Substitutions in a nanobody designed against an acylphosphatase

Target, an acylphosphatase from Schleiferiaceae: MFKCIKAKVYGKVQGVYFRQYTLLKARELNLVGYVRNEPDGTVLTYAQGFDDQLQEFIKFLHEGSPASHVERVEWEYVPLHFFQNFQVIR

Starting nanobody: QVQLQESGGGVVGPGGSLRLACAFSGRISDIILTAWFRQTPGEERDFVAAITSGDGETSYGDFVEGRFTITRDNAKNTVNLQMNFLKPEDTADYYCAARVRLRNGGLRAYWGQGTQVTVSS

The predicted pose of the binder on its target:
């Protein structure tokens, strides 16, 4: 099934290449959406694709980048949106 | 591989209705999701509505709030946007877009050319 998720990633997740690794993983999984650093120190991502790929993406979010330390991932299914590709947003 | 053509735009008074259609041609069996967007000059495109090709799940932008309905007609290969209770702020170019699954497993977007909706007092 084709779904969309919103996820907020807590921990040591900024300044550790988290967004760049997220982009690579999203491309591997054929997902569209975006990833962004938030002013509160979290990483926000929207990802859309087939649900089995989204579940693998969520597993990645819990793992993070090599330099990161992920404390918690809050995620939910959200209404479908139309994204051109997967982007890192500054 | 997929072509989209919008139709149904025009000029209506406040409170009026219009029905937009997005007609598909080409390899339409690979379409996963169809969406409508709108754009006013100088602004980014706003999400209006989407419908999946599989189970027909729908989603709407916040500003729609029950006024618009997206539907799919598989027999005519169209996706339609019924717009009711139109307001001047609904004035925009309306675009349809299709998310298509490629043979290599990737996803690609195709866009139509747009149709103008004008709501005037």
């Amino acid at each position: 099934m084709f779904k969309c998720i919103k996820a907020k990633v807590y921990g040591k997740v900024q300044g550790v290449y988290f967004r760049q690794y997220t982009l690579l993983k999203a491309r591997e999984l054929n997902l569209v959406g975006y990833v962004r650093n938030e002013p509160d120190g979290t990483v926000l991502t929207y990802a859309q694709g087939f649900d089995d790929q989204l579940q693998e993406f969520i597993k990645f979010l819990h793992e993070g980048s090599p330099a990161s330390h992920v404390e918690r991932v809050e995620w939910e299914y959200v209404p479908l949106h139309f994204f051109q590709n997967f982007q890192v947003i500054r | 591989q997929v072509q989209l053509q919008e139709s149904g735009g025009g000029v209506v008074g406040p409170g009026g209705s219009l029905r937009l259609a997005c007609a598909f041609s080409g390899r339409i069996s690979d379409i996963i999701l169809t969406a409508w967007f709108r754009q006013t000059p100088g602004e980014e495109r706003d999400f209006v509505a989407a419908i999946t090709s599989g189970d027909g799940e729908t989603s709407y932008g916040d500003f729609v709030e029950g006024r618009f309905t997206i539907t799919r007609d598989n027999a005519k290969n169209t996706v339609n946007l019924q717009m009711n209770f139109l307001k001047p702020e609904d004035t925009a170019d309306y675009y349809c877009a299709a998310r298509v699954r490629l043979r290599n497993g990737g996803l690609r977007a195709y866009w139509g050319q747009g149709t103008q909706v004008t709501v005037s007092s």

The site takes in target F2, V32, Q48 and F50 in strands, and N30 and the stretch P79, L80, H81, F82, F83, Q84 in loops. Numbering runs sequentially along each chain, without an antibody scheme. All structures and changes in binding are computed, not measured.

Each variant makes one substitution in the reference, the best design so far. Initially that is the starting nanobody, which the model cannot place reliably on the target.

What happens with S59L, which replaces a CDR2 serine that has no established contacts?

Prediction: The variant is predicted to bind worse. Its placement is also uncertain, so contacts offer no explanation, and S59 stays.

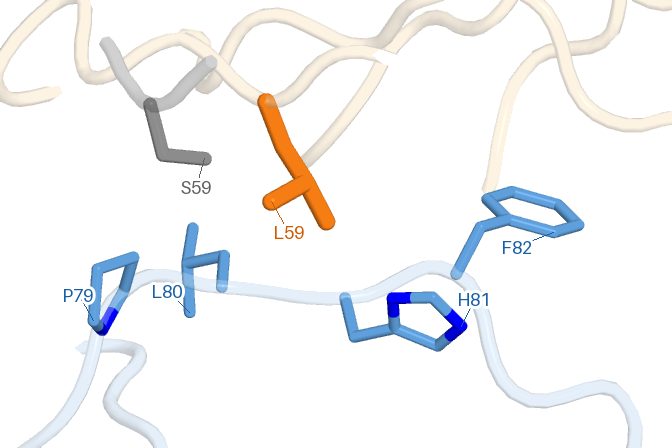
S59L near target P79, L80, H81 and F82, with the old side chain gray, the new one orange and target residues blue. The close-ups each come from a single predicted structure, whose polar contacts are dashed; the text goes by what most predictions agree on, which may be fewer bonds.

How does A97Y fare, putting an aromatic ring in place of a CDR3 alanine with no known partner?

Prediction: Predicted affinity decreases, and the alanine is retained. No dependable binding mode emerges to show why.

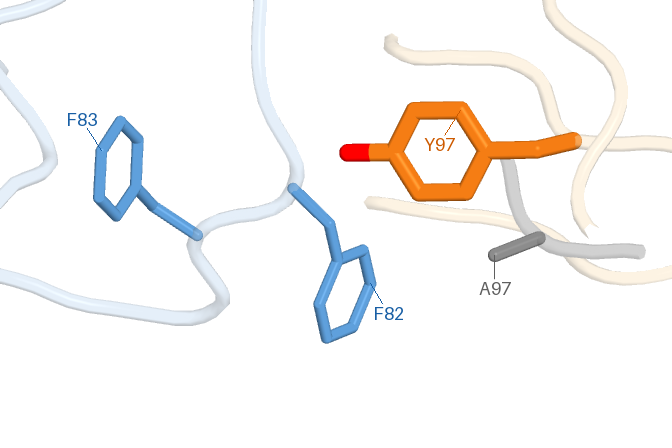
A97Y with target F82 and F83.

What about A97M, which gives the same unplaced alanine a long, flexible side chain?

Prediction: Predicted affinity is about the same, and the reference is unchanged. Methionine may be more adaptable than tyrosine, but the complex remains unresolved.

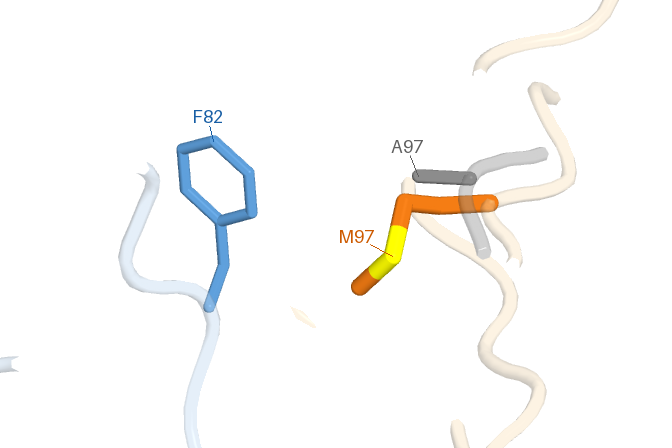
A97M beside target F82.

What does A109Q do, adding a polar amide at another CDR3 alanine without defined contacts?

Prediction: The nanobody is predicted to bind worse, so A109 remains. Its position is too uncertain to suggest a cause.

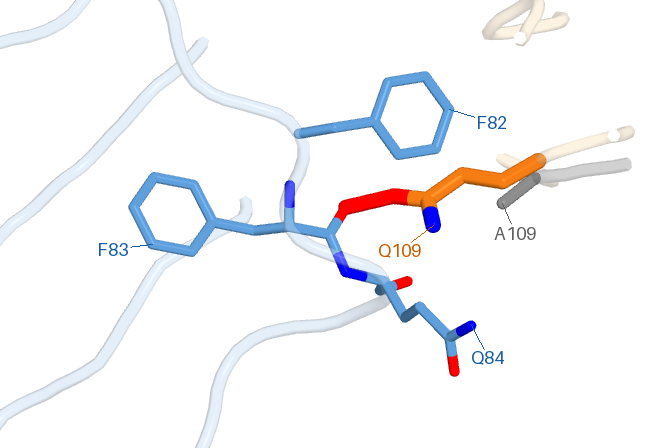
A109Q with target F82, F83 and Q84.

How does A97W compare, with the largest side chain replacing an alanine whose surroundings are undefined?

Prediction: Predicted affinity decreases, and the tryptophan is dropped. Bulk could be the difficulty, as with tyrosine, though there is no trustworthy structure to check.

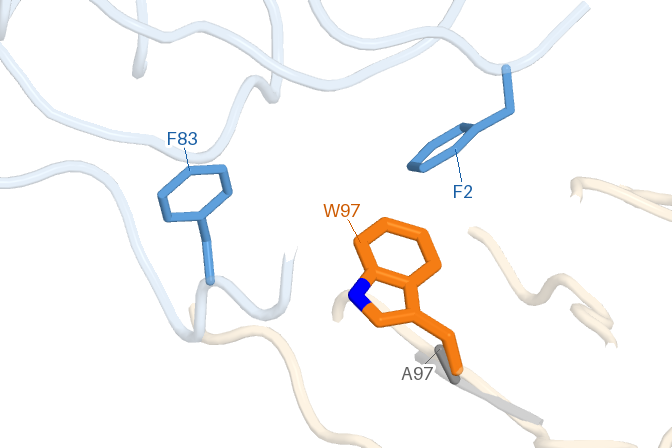
A97W with target F2 and F83, the old binder laid onto the new pose.

What follows from R99V, which trades a CDR3 arginine with no assigned contacts for a short, branched hydrophobic residue?

Prediction: This variant is predicted to bind worse and is set aside. It has no settled orientation from which to read a reason.

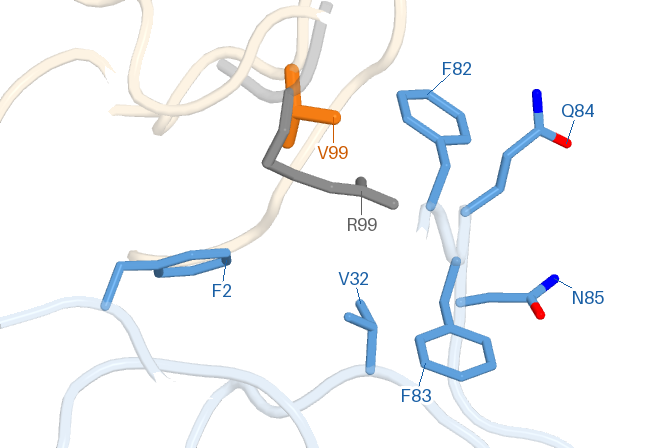
R99V among target F2, V32, F82, F83, Q84 and N85.

What is the effect of A97L, a branched aliphatic replacement for the alanine that still has no known partner?

Prediction: Predicted affinity decreases, again without a reliable placement. None of the larger residues tried here improves on alanine, which stays.

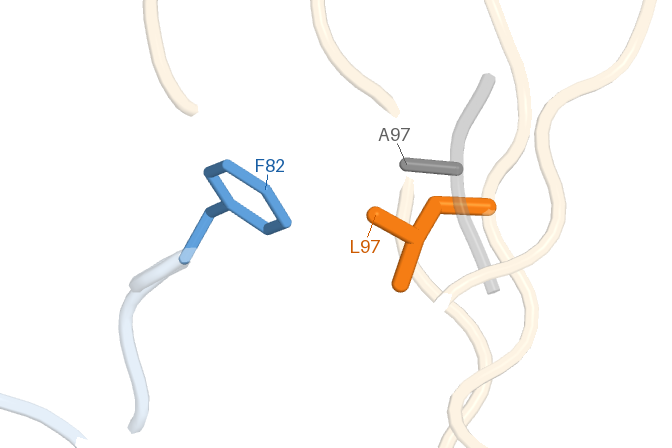
A97L beside target F82.

How does G106L fare, adding a side chain to a CDR3 glycine with no established contacts?

Prediction: The variant is predicted to bind far better and becomes the reference. The model now places the nanobody with confidence, yet L106 only grazes target N30. So light a contact hardly explains the gain. Replacing a flexible glycine may instead steady CDR3 in a shape that suits the site.

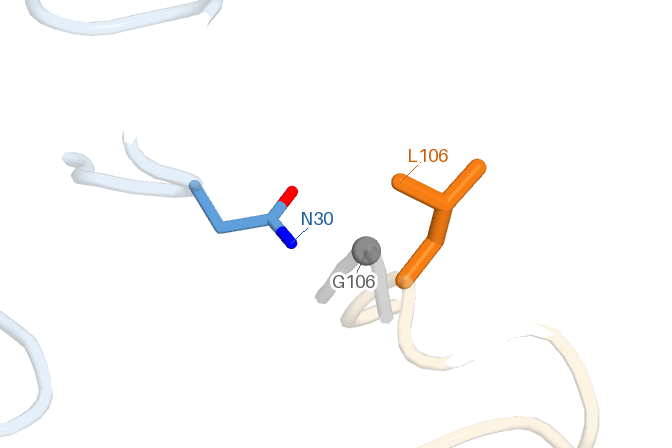
G106L beside target N30.

What happens with L107V, which shortens a CDR3 leucine resting against target F50?

Prediction: Predicted affinity decreases sharply, and L107 is kept. The placement becomes uncertain again. Valine is also hydrophobic, but it probably lacks the reach to cover this strand surface.

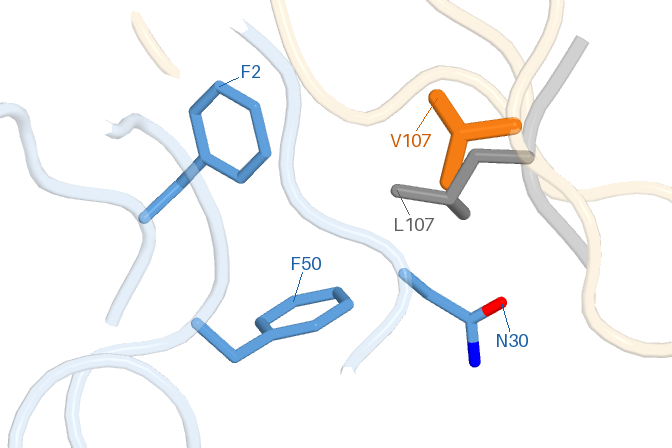
L107V with target F2, N30 and F50.

What does R101P do to a CDR3 position whose arginine also lies against target F50?

Prediction: The nanobody is predicted to bind far worse, so the arginine remains. The defined binding mode is lost. Proline removes the long side chain and restricts the backbone, and either change could be responsible.

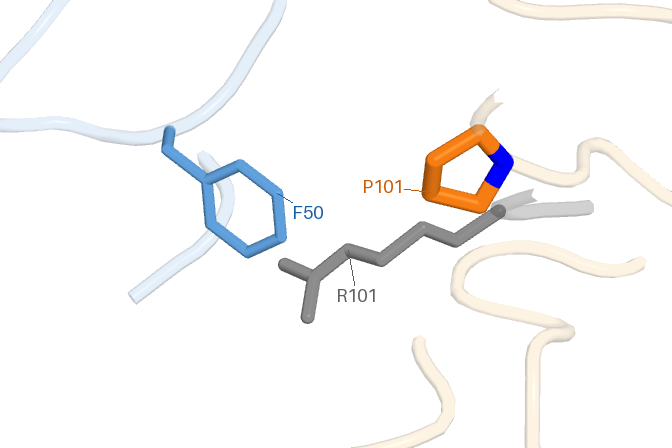
R101P beside target F50.

How does R99Q compare, now that this CDR3 arginine is seen to contact target F82 and hydrogen bond to the backbone of F83 and Q84?

Prediction: Predicted affinity increases greatly, and Q99 joins L106 in the reference. Glutamine keeps the F82 contact and the bond to F83, but not the bond to Q84. Elsewhere, binder L107 gains contact with target V32, while the backbone of binder G105 loses a hydrogen bond to target N30.

A shorter, neutral side chain may fit better among these hydrophobic residues while still satisfying the target backbone. Valine's side chain could not make that bond, although it was tried before G106L.

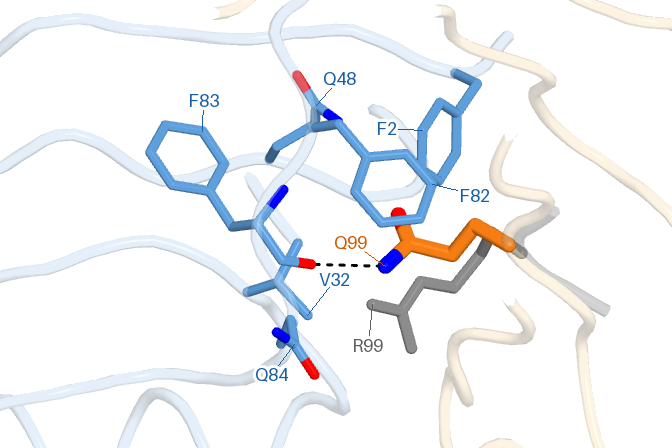
R99Q among target F2, V32, Q48, F82, F83 and Q84.

What follows from A98D, which introduces a negative charge at a CDR3 alanine that just brushes target F82?

Prediction: It is predicted to bind worse, and A98 stays. Aspartate makes the same marginal contact, so contacts do not explain the drop. An unpaired charge near a hydrophobic interface may be costly.

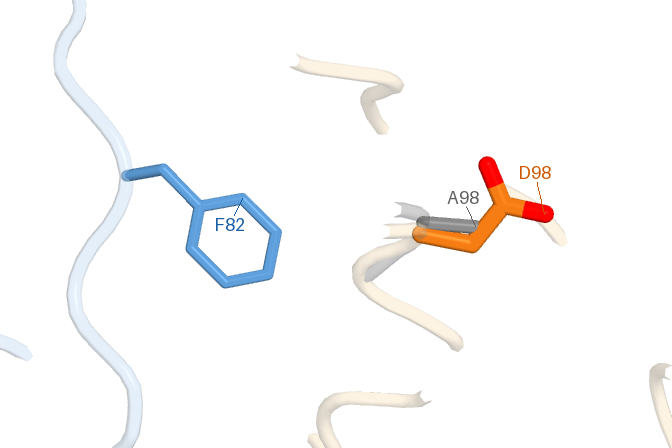
A98D beside target F82.

What about S59F, given that this CDR2 serine sits against target P79 and L80 and hydrogen bonds to the L80 backbone?

Prediction: Predicted affinity decreases steeply, and the serine is retained. The model can no longer position the nanobody reliably. Like leucine earlier, phenylalanine adds bulk and removes the hydroxyl, which suggests that this spot needs a small hydrogen-bonding residue.

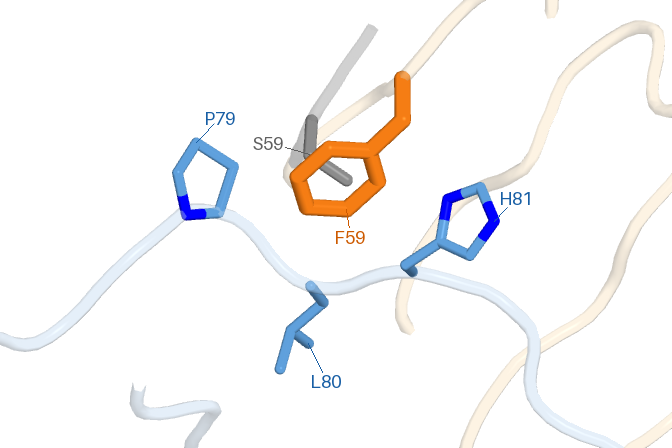
S59F with target P79, L80 and H81.

How does G105D fare, placing an acidic side chain on a CDR3 glycine in light contact with target N30?

Prediction: The variant is predicted to bind worse and is not carried forward. The backbone of D105 regains the hydrogen bond to N30, but that does not account for the decline. The added charge or the loss of glycine's flexibility may outweigh it.

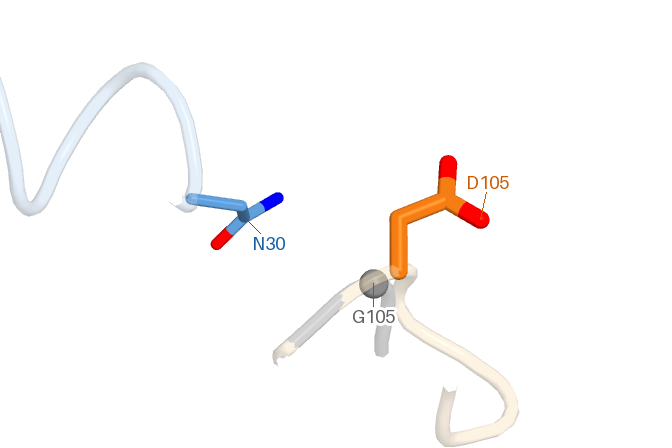
G105D beside target N30.

What is the effect of L107N, a polar replacement for the CDR3 leucine now nestled against target F2 and V32?

Prediction: Predicted affinity decreases by a large margin, so L107 stays. Asparagine gives up both contacts and hydrogen bonds to the backbone of target N30, while binder L33 picks up target L80. These gains apparently cannot replace the hydrophobic packing. Together with valine, this suggests that both length and nonpolar character matter here.

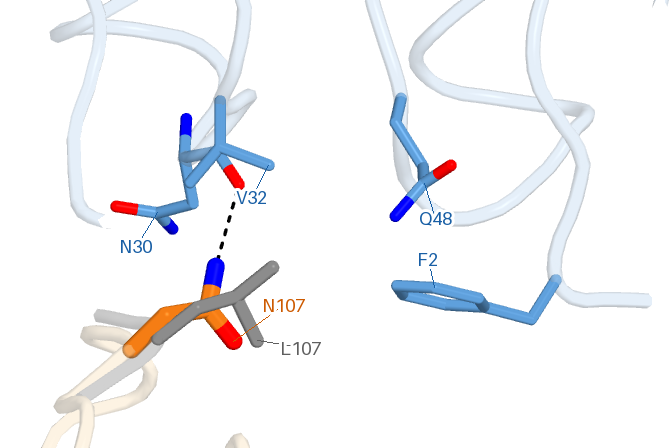
L107N with target F2, N30, V32 and Q48.

What does R101I do, exchanging the CDR3 arginine on target F50 for a branched hydrophobic residue?

Prediction: The nanobody is predicted to bind far worse, and R101 is kept. Isoleucine still meets F50, so contact alone is not enough. Both it and proline lack arginine's length and positive charge, which may suit the face of an aromatic ring.

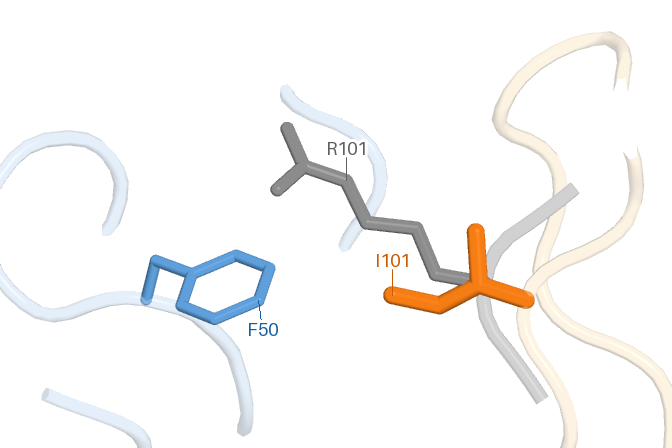
R101I beside target F50.

What happens with T52L, which enlarges a CDR2 threonine that only skims target L80?

Prediction: This variant is predicted to bind better and becomes the reference. Leucine settles against both target L80 and F2, while binder L33 loses its F2 contact. The longer nonpolar side chain probably fills the space between these hydrophobic residues more fully.

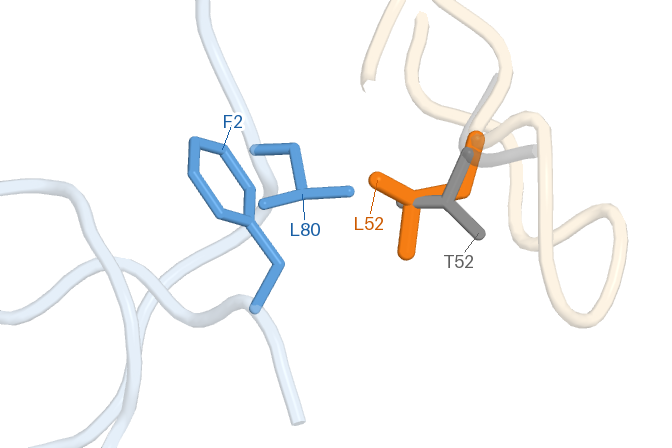
T52L with target F2 and L80.

The best design overall carries T52L, R99Q and G106L. It is predicted to bind far better than the starting nanobody, and its modelled interface is confident.

Final nanobody: QVQLQESGGGVVGPGGSLRLACAFSGRISDIILTAWFRQTPGEERDFVAAILSGDGETSYGDFVEGRFTITRDNAKNTVNLQMNFLKPEDTADYYCAAQVRLRNGLLRAYWGQGTQVTVSS

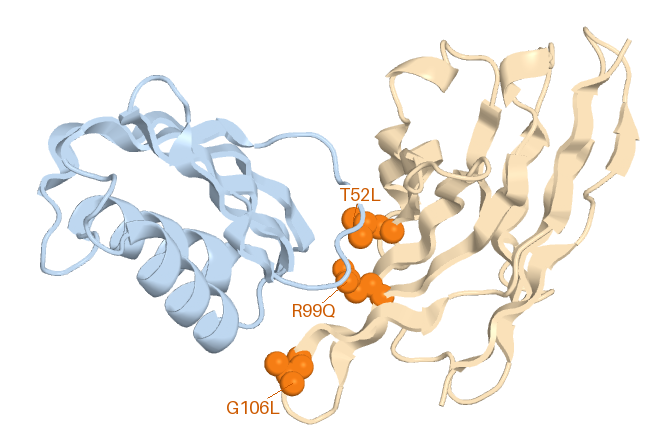
The whole final complex, with the target pale blue, the binder pale orange and the side chains that differ from the start as orange spheres.

The predictions favor a binder that surrounds target F82 with mostly nonpolar side chains. Here these are L33 and A35 in CDR1, A97 and A109 in CDR3, and framework F37 and W111, joined by Q99. That snug setting may explain why enlarging A97 or A109 never helped, though those variants had no reliable placement. Binder F47 also contacts target H81, and W111 hydrogen bonds to target Q84.

The backbone of this target loop appears to want compact, neutral hydrogen-bonding partners: serine at binder position 59 for target L80, and glutamine at 99 for target F83. The neighboring hydrophobic surface favors leucine, at binder 52 against target F2 and L80 and at 107 against target F2 and V32. Arginine is the preferred residue of those tried at 101, over target F50. Leucine at 106 is strongly favored over glycine, perhaps through loop shape.

The predictions argue against bulky hydrophobic residues at binder 59, shorter or polar ones at 107, proline or isoleucine at 101, and aspartate at 98 or 105. Neither variant that gained a hydrogen bond to target N30 improved, so that bond looks a poor trade for hydrophobic fit.